# Fitting a nanobody to a Legionellales sulfurtransferase

How do you cover a surface where acids and lysines lie among exposed hydrophobic side chains? Burying a charged group costs it its water, so a binder must balance polar partners against close packing. This site on a sulfurtransferase from a Legionellales bacterium poses that problem across strand, helix and loop.

Target sequence: MIKEISSSEAYGILQESVDAVLIDVRTKMEYEYVGHPKDSIHIALKEPPEWKTFSSFVHDVSSLLKEKFPDVGDLPSIKIFLICRSGKRSSEAALLLEADGYKYLFNVYDGFEGDKNINGHRNLINGWRFSNLPWEQN

Starting nanobody (VHH): EVQLVESGGGVVQPGGSLRLSCVASRIDLEYYRMAWYRQTPGNQRDWLATIWNDGDILYADSVKGRFTVSRDNAKNTVYLQMNSLRPEDTALYYCRDFTNNYWGQGTLVTVSS

Folding the sequences together gives this model.
């Protein structure tokens, strides 16, 4: 089952948990140039020009979890927080992982940049950056 | 103040159908994503589906193929069409506005013989 969680709530849990990871599923250019949550791990769900879900995505997550948590015998027990720009791609990523047997999946629903306001602007309503959570950019 | 009001719940036999409505006031749903949740006693609310303002929809695996979300912007309403209902679908059903963090009060669906 996938839990919908705000960026602020996700940050709080990530600071308190040892068997948890934040995965940013945005494109490489978004991760590097727009910025990203501090200590997040980048595994893109889609990239231009095709904008199709990589068939390797679930495998890449599993490989990451084995490297990061070598002492955990049951990888599906790890809390996986998924973040994208504003919650859509991360929801798709969570569904793929749930289908593969992961049990503790959290969609960061407001994303890194958050929802658009009435004028089409992000970072003014919600999101990781709007909430003043730690973030970096190149 | 913003209000979300769910309606259309009731008692239905297994295999039956219901259509739930979520009517919003004081916000224009055209610009916001909306979601449906359900809750059984003693449990957290379970996410069912999200509809984005561009019309894209994602469903939880437990309801995919049986439930359909739609919206009618002229009526400021989001719908949940529930088909092939099962006893485990018995719950209090909520709509949610993620952007402004509002919830409705819920409408009860009971699936029983």
């Amino acid at each position: 089952m996938i839990k919908e969680i705000s960026s602020s709530e996700a940050y709080g849990i990530l600071q308190e948990s040892v068997d948890a990871v934040l995965i940013d599923v945005r494109t490489k250019m978004e991760y590097e140039y727009v910025g990203h949550p501090k200590d997040s791990i980048h595994i893109a769900l889609k990239e231009p020009p095709e904008w199709k879900t990589f068939s390797s995505f679930v495998h890449d997550v599993s490989s990451l979890l084995k490297e990061k948590f070598p002492d955990v015998g049951d990888l599906p027990s790890i809390k996986i927080f998924l973040i994208c720009r504003s919650g859509k791609r991360s929801s798709e990523a969570a569904l793929l992982l749930e289908a593969d047997g992961y049990k503790y999946l959290f969609n960061v629903y407001d994303g890194f940049e958050g929802d658009k306001n009435i004028n089409g602007h992000r970072n003014l309503i919600n999101g990781w950056r709007f909430s003043n959570l730690p973030w970096e950019q190149n | 103040e913003v209000q979300l009001v769910e309606s259309g719940g009731g008692v239905v036999q297994p295999g039956g159908s219901l259509r739930l409505s979520c009517v919003a006031s004081r916000i224009d749903l055209e610009y916001y994503r909306m979601a449906w949740y359900r809750q059984t006693p003693g449990n957290q609310r379970d996410w069912l589906a999200t509809i984005w303002n561009d019309g894209d929809i994602l469903y939880a695996d437990s309801v995919k193929g049986r439930f359909t979300v739609s919206r009618d912007n002229a009526k400021n309403t989001v719908y949940l069409q529930m088909n092939s209902l099962r006893p485990e679908d018995t719950a209090l059903y909520y709509c949610r506005d993620f952007t402004n963090n509002y919830w409705g009060q819920g409408t009860l669906v009971t699936v029983s013989s």

Every structure and binding outcome here is a computational prediction, not a measurement. Numbering runs sequentially along each chain, without an antibody scheme, and residues are the nanobody's unless marked as the target's. Each variant is built on and compared with the reference, the best design so far.

## CDR3 and the neighbouring loops

The first variant has glutamine in place of Phe98, a CDR3 residue resting against target Glu4 and Tyr109. It ranks far better and becomes the reference. Gln98 keeps the tyrosine contact and hydrogen bonds to target Glu4, so an amide probably suits that carboxylate better than a nonpolar ring does. Arg33 also settles against target Tyr109, and Thr99 gains a backbone hydrogen bond with target Asn126.

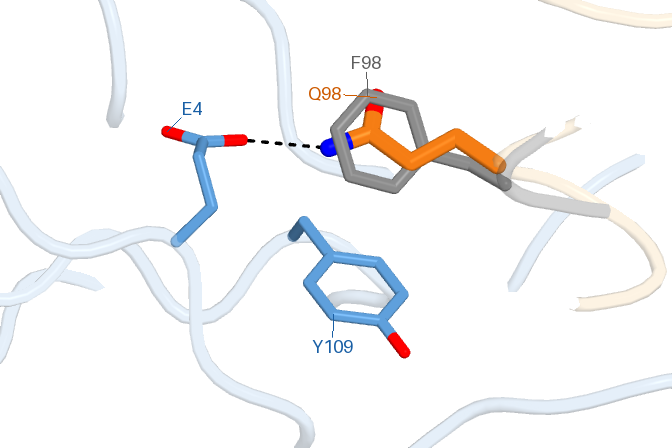
Glutamine (orange) in place of Phe98 (gray), with target Glu4 and Tyr109 in blue. Each close-up shows one of several predicted models, with close polar atoms joined by dashes; some don't hold up in repeat predictions, and the text doesn't count them.

Next come tryptophan in place of Tyr31 (CDR1) and glycine in place of Trp52 (CDR2), which contact target Ile118 and Lys88 respectively. The pair is predicted to be strongly deleterious. No reliable pose emerges, so added bulk and a lost ring both remain suspects.

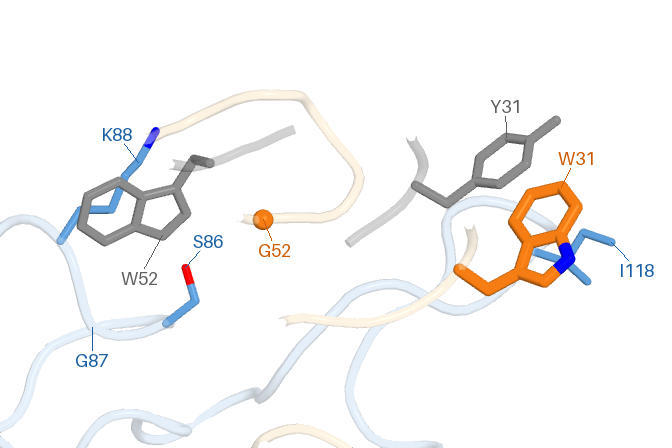
Tryptophan at 31 and glycine at 52, with target Ser86, Gly87, Lys88 and Ile118.

In CDR2, arginine goes in place of Asp56, a salt-bridge partner of target Lys88, and tyrosine in place of Leu58, which lies against target Ser91 and Glu92. This variant ranks far worse. Its placement is uncertain; repulsion from the lysine is plausible, but the tyrosine may contribute.

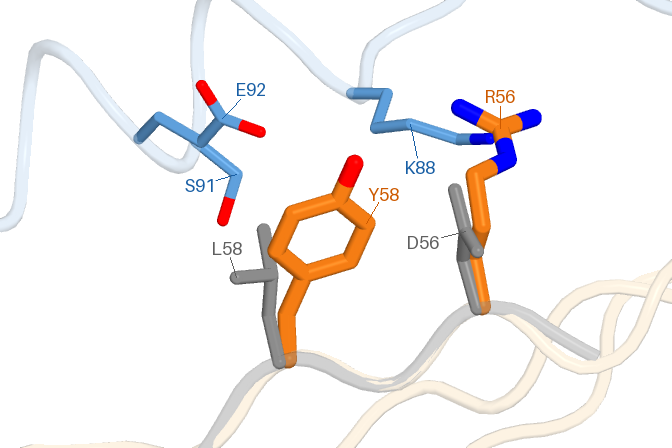
Arg56 and Tyr58 overlaid on the reference pose, with target Lys88, Ser91 and Glu92.

Glycine in place of Asn101 removes a CDR3 side chain that only grazes target Tyr109. The modelled interaction gets weaker. Gly101 has no consistent target contact, and may make the loop too flexible.

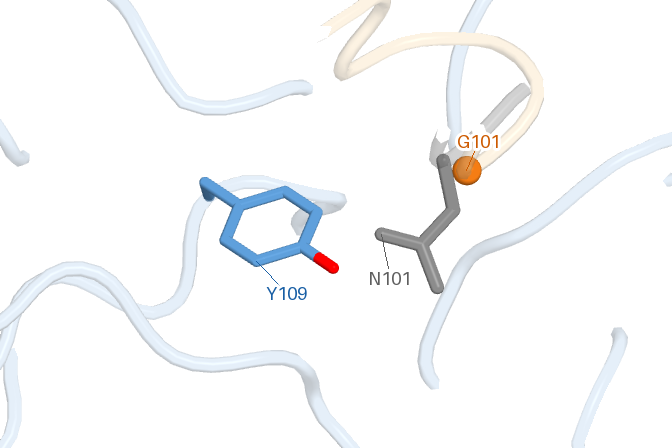
Glycine in place of Asn101, near target Tyr109.

Next door, valine in place of Asn100, which brushes target Ile125, underperforms in silico. Valine gains no firmer contact, and Arg33 stops packing against target Tyr109, suggesting an indirect effect through loop shape.

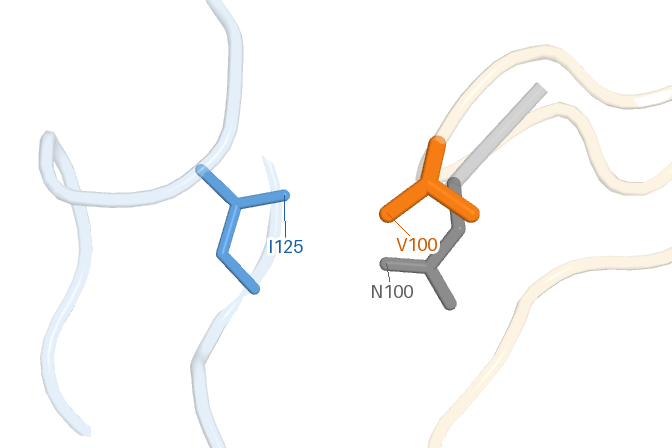
Valine in place of Asn100, near target Ile125.

## CDR1 and CDR2 along the target's loops and helix

Arg33 in CDR1 forms a salt bridge with target Asp115, hydrogen bonds to the backbone of target Ser86 and Tyr109, and leans on that tyrosine. With aspartate in its place, the nanobody is a far poorer predicted binder. It has no dependable pose, probably because a short acid cannot donate those bonds and would face another acid.

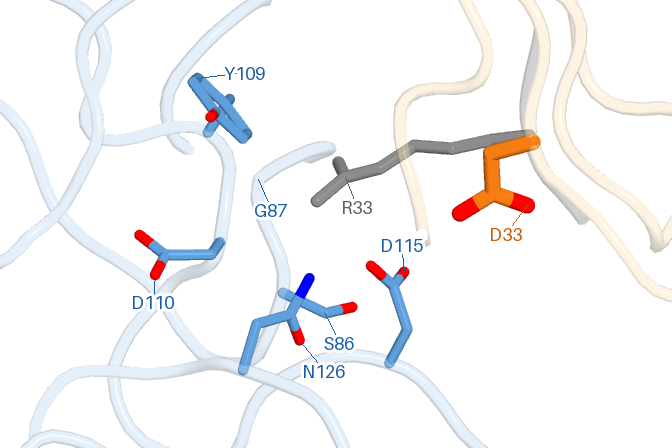
Aspartate at 33 overlaid on the reference pose, with target Ser86, Tyr109 and Asp115.

Aspartate in place of Tyr59, a CDR2 residue in marginal contact with target Leu95, ranks far worse. Asp59 is just as peripheral, so the contacts do not explain the drop.

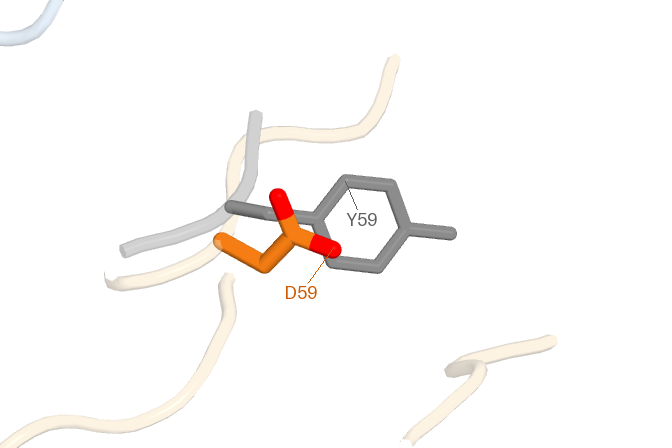
Aspartate in place of Tyr59, with no target residue close enough to draw.

Arginine in place of Trp52 exchanges the ring lying against target Lys88 for a cation. The modelled interaction gets much weaker. Arg52 still meets the lysine and bonds to the backbone of target Ser86, but Gln44, Asp46 and Leu58 lose their respective contacts with target Lys3, Met1 and Glu92. Adjacent positive charges may shift the whole nanobody.

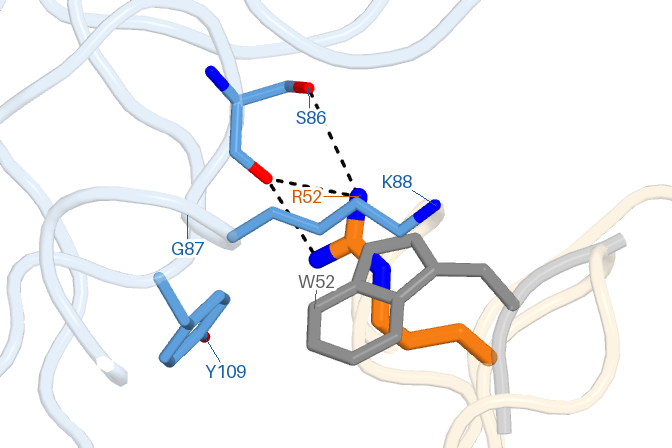
Arginine in place of Trp52, with target Ser86, Gly87, Lys88 and Tyr109.

Phenylalanine in place of Arg33 puts a ring where the arginine engages target Ser86, Tyr109 and Asp115. This is predicted to be strongly deleterious, and the pose is unresolved. Taken with the aspartate result, it suggests that the site needs arginine's charge and hydrogen-bond donors.

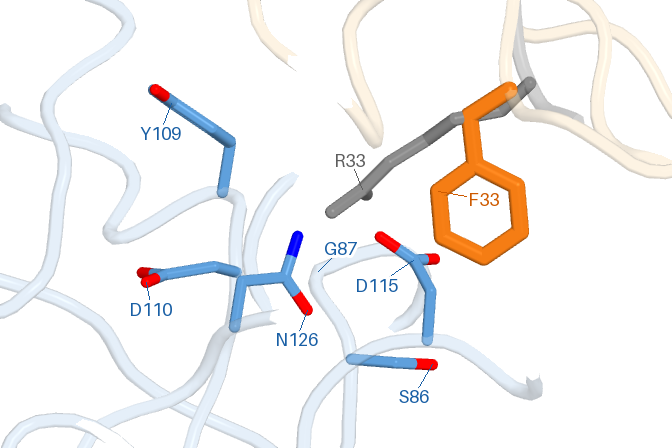
Phenylalanine at 33 overlaid on the reference pose, with target Ser86, Tyr109 and Asp115.

Another variant combines tryptophan in place of Tyr32, which has no stable target contact, with phenylalanine in place of Leu58, against target Ser91 and Glu92. It outperforms the reference in silico, and both substitutions carry forward. Trp32 reaches target Asn117 and Ile125, Phe58 adds target Lys88 to leucine's contacts, and Trp52 gains target Gly87. The larger rings probably cover more surface, though neither can be credited alone.

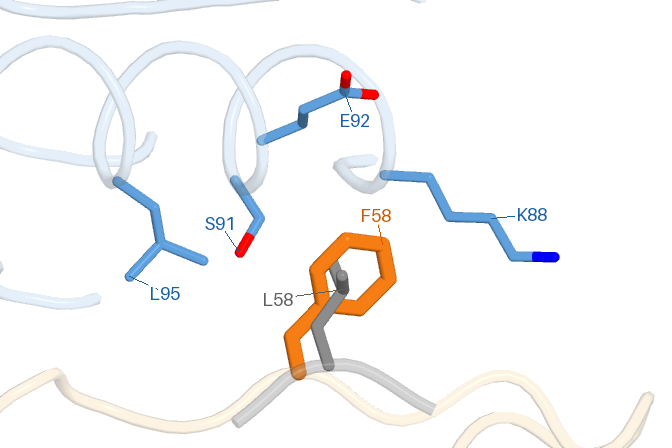
Phenylalanine in place of Leu58, with target Lys88, Ser91, Glu92 and Leu95.

## Around target Tyr109 and Lys88

Trp52 now covers target Ser86, Gly87 and Lys88, while Arg96 in CDR3 packs against and hydrogen bonds to target Tyr109. Phenylalanine in place of Trp52 with proline in place of Arg96 gives a poorer predicted binder. Phe52 loses target Ser86, Pro96 makes no lasting contact, and Gln98 loses its bond to target Glu4. Some CDR1 packing also goes, despite gains at Tyr37, Trp47 and Phe58. Proline may distort CDR3, but its effect is not isolated.

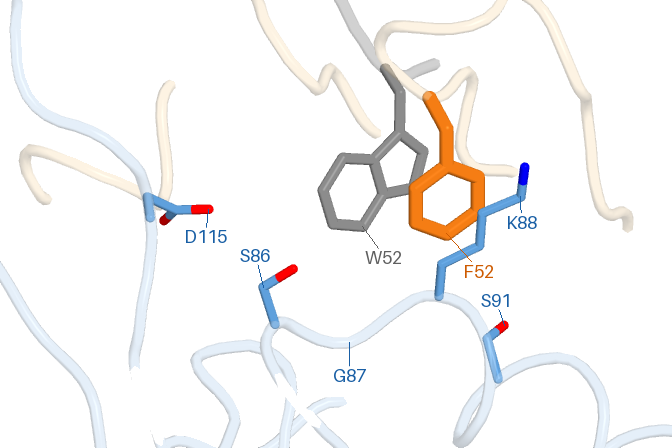
Phenylalanine in place of Trp52, with target Ser86, Gly87 and Lys88.

With leucine in place of Gln98, which bonds to target Glu4 and touches target Tyr109, the design ranks far worse. Leu98 keeps only the tyrosine contact, and Trp32, Arg33 and Thr99 each lose an interaction, although Phe58 gains one. Both nonpolar residues seen here trail glutamine, pointing to the value of its hydrogen bond.

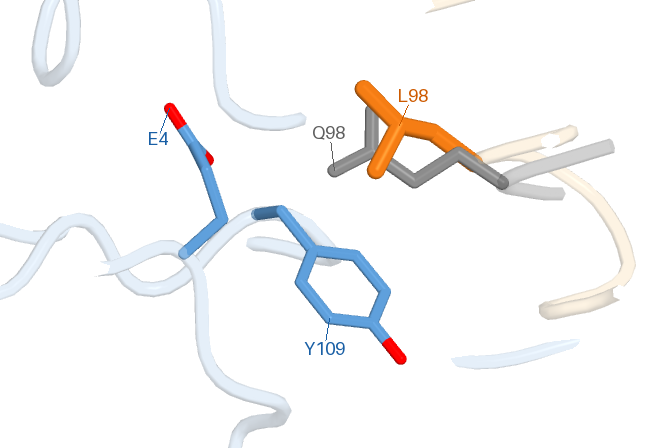
Leucine in place of Gln98, with target Glu4 and Tyr109.

Leucine in place of Asp54, a CDR2 acid paired with target Lys88, underperforms heavily in silico. No trustworthy pose remains. The salt bridge seems important even with Asp56 still present, though aspartate may also shape the loop.

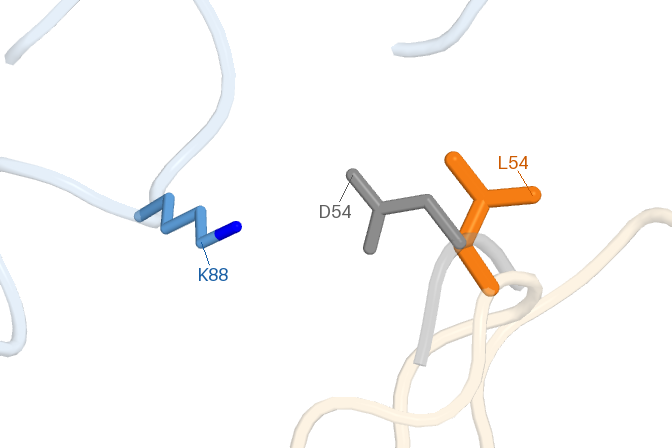
Leucine in place of Asp54, with target Lys88.

## The flanks of CDR2 and their neighbours

Histidine in place of Phe58 changes the ring facing target Lys88, Ser91 and Glu92. The substitution is predicted to be beneficial and joins the reference. His58 keeps those contacts, reaches target Leu95 and hydrogen bonds to target Ser91, while Trp52 loses target Gly87. A polar ring appears well matched to this partly polar helix face.

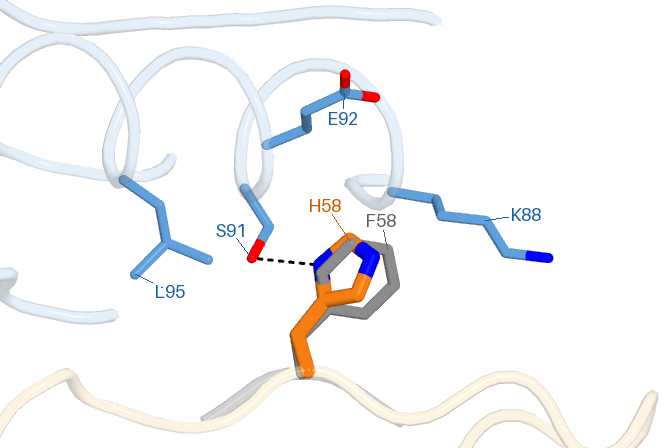
Histidine in place of Phe58, with target Lys88, Ser91, Glu92 and Leu95.

Arginine in place of Thr50 lengthens a CDR2 residue that scarcely reaches target Glu4. The variant ranks far worse. Yet Arg50 forms a salt bridge with that glutamate and a hydrogen bond to target Ser91. The contacts do not account for the result; burying so large a charged group may cost more than it returns.

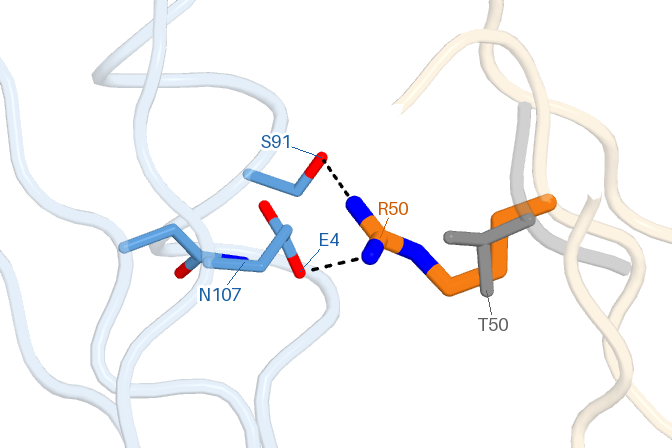
Arginine in place of Thr50, with target Glu4, Ser91 and Asn107.

Threonine in place of His58 and phenylalanine in place of Arg96 alter the hydrogen-bond partners of target Ser91 and Tyr109 respectively. The modelled interaction becomes much weaker. Thr58 only skims the helix, and Phe96 meets the tyrosine without bonding to it. Extra packing by Tyr37 and Trp52 apparently cannot compensate, and either substitution could be responsible.

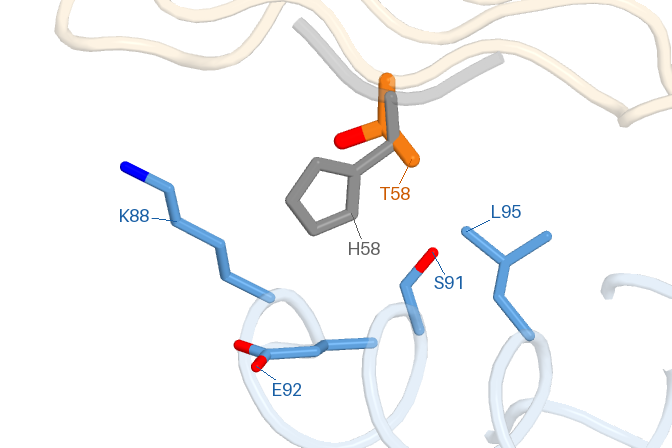
Threonine in place of His58, with target Lys88, Ser91, Glu92 and Leu95.

Asparagine in place of Tyr31, which rests on target Ile118, comes with aspartate in place of Thr50, at the edge of target Glu4. The result is a far poorer predicted binder. Asn31 retains its contact, Asp50 has no steady partner, and His58 lets go of target Ser91 and Glu92. An acid near the target's Glu4 may be repelled, though losing the tyrosine ring could matter too.

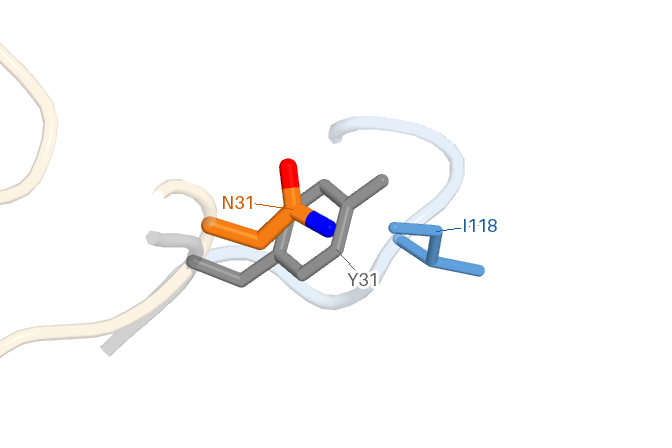
Asparagine in place of Tyr31, with target Ile118.

Leucine in place of Asp56 and arginine in place of His58 change residues bonded to target Lys88 and Ser91 respectively. Together they rank far worse. Leu56 touches the lysine without pairing with its charge, and Arg58 makes only glancing contact with the helix. Losing both polar interactions is a likely cause, but their shares cannot be separated.

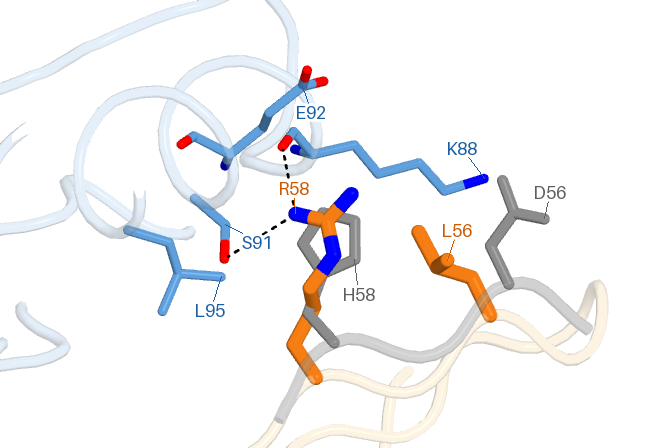
Leucine at 56 and arginine at 58, with target Lys88, Ser91, Glu92 and Leu95.

## The whole interface

The best design carries Trp32, His58 and Gln98. It ranks far better than the start, and its interface is predicted with confidence.

Final sequence: EVQLVESGGGVVQPGGSLRLSCVASRIDLEYWRMAWYRQTPGNQRDWLATIWNDGDIHYADSVKGRFTVSRDNAKNTVYLQMNSLRPEDTALYYCRDQTNNYWGQGTLVTVSS

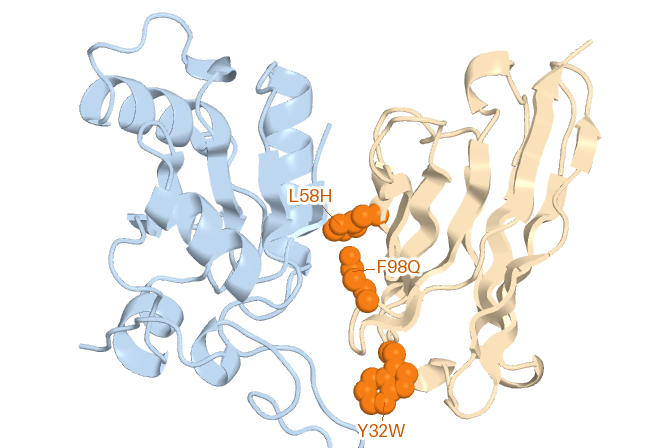
The final complex, with the target pale blue, the nanobody pale orange and side chains changed from the start as orange spheres.

The predictions favor Arg33 for target Asp115 and the nearby backbone, and an aromatic Trp52 with acidic Asp54 around target Lys88. They prefer side chains that both pack and hydrogen bond at 98 (glutamine, for target Glu4) and 58 (histidine, for target Ser91). Asp56, Arg96 and the rings at 31 and 32 also look useful, although these were only changed in pairs. Thr99 and framework residues Gln44, Asp46 and Trp47 complete the modelled interface but are untested.

The same predictions argue against trading bonded polar residues for hydrophobic ones, putting arginine near target Lys88, or placing a charge at 50. They also favor keeping Tyr59, Asn100 and Asn101, where substitutions are costly despite minimal contact with the target.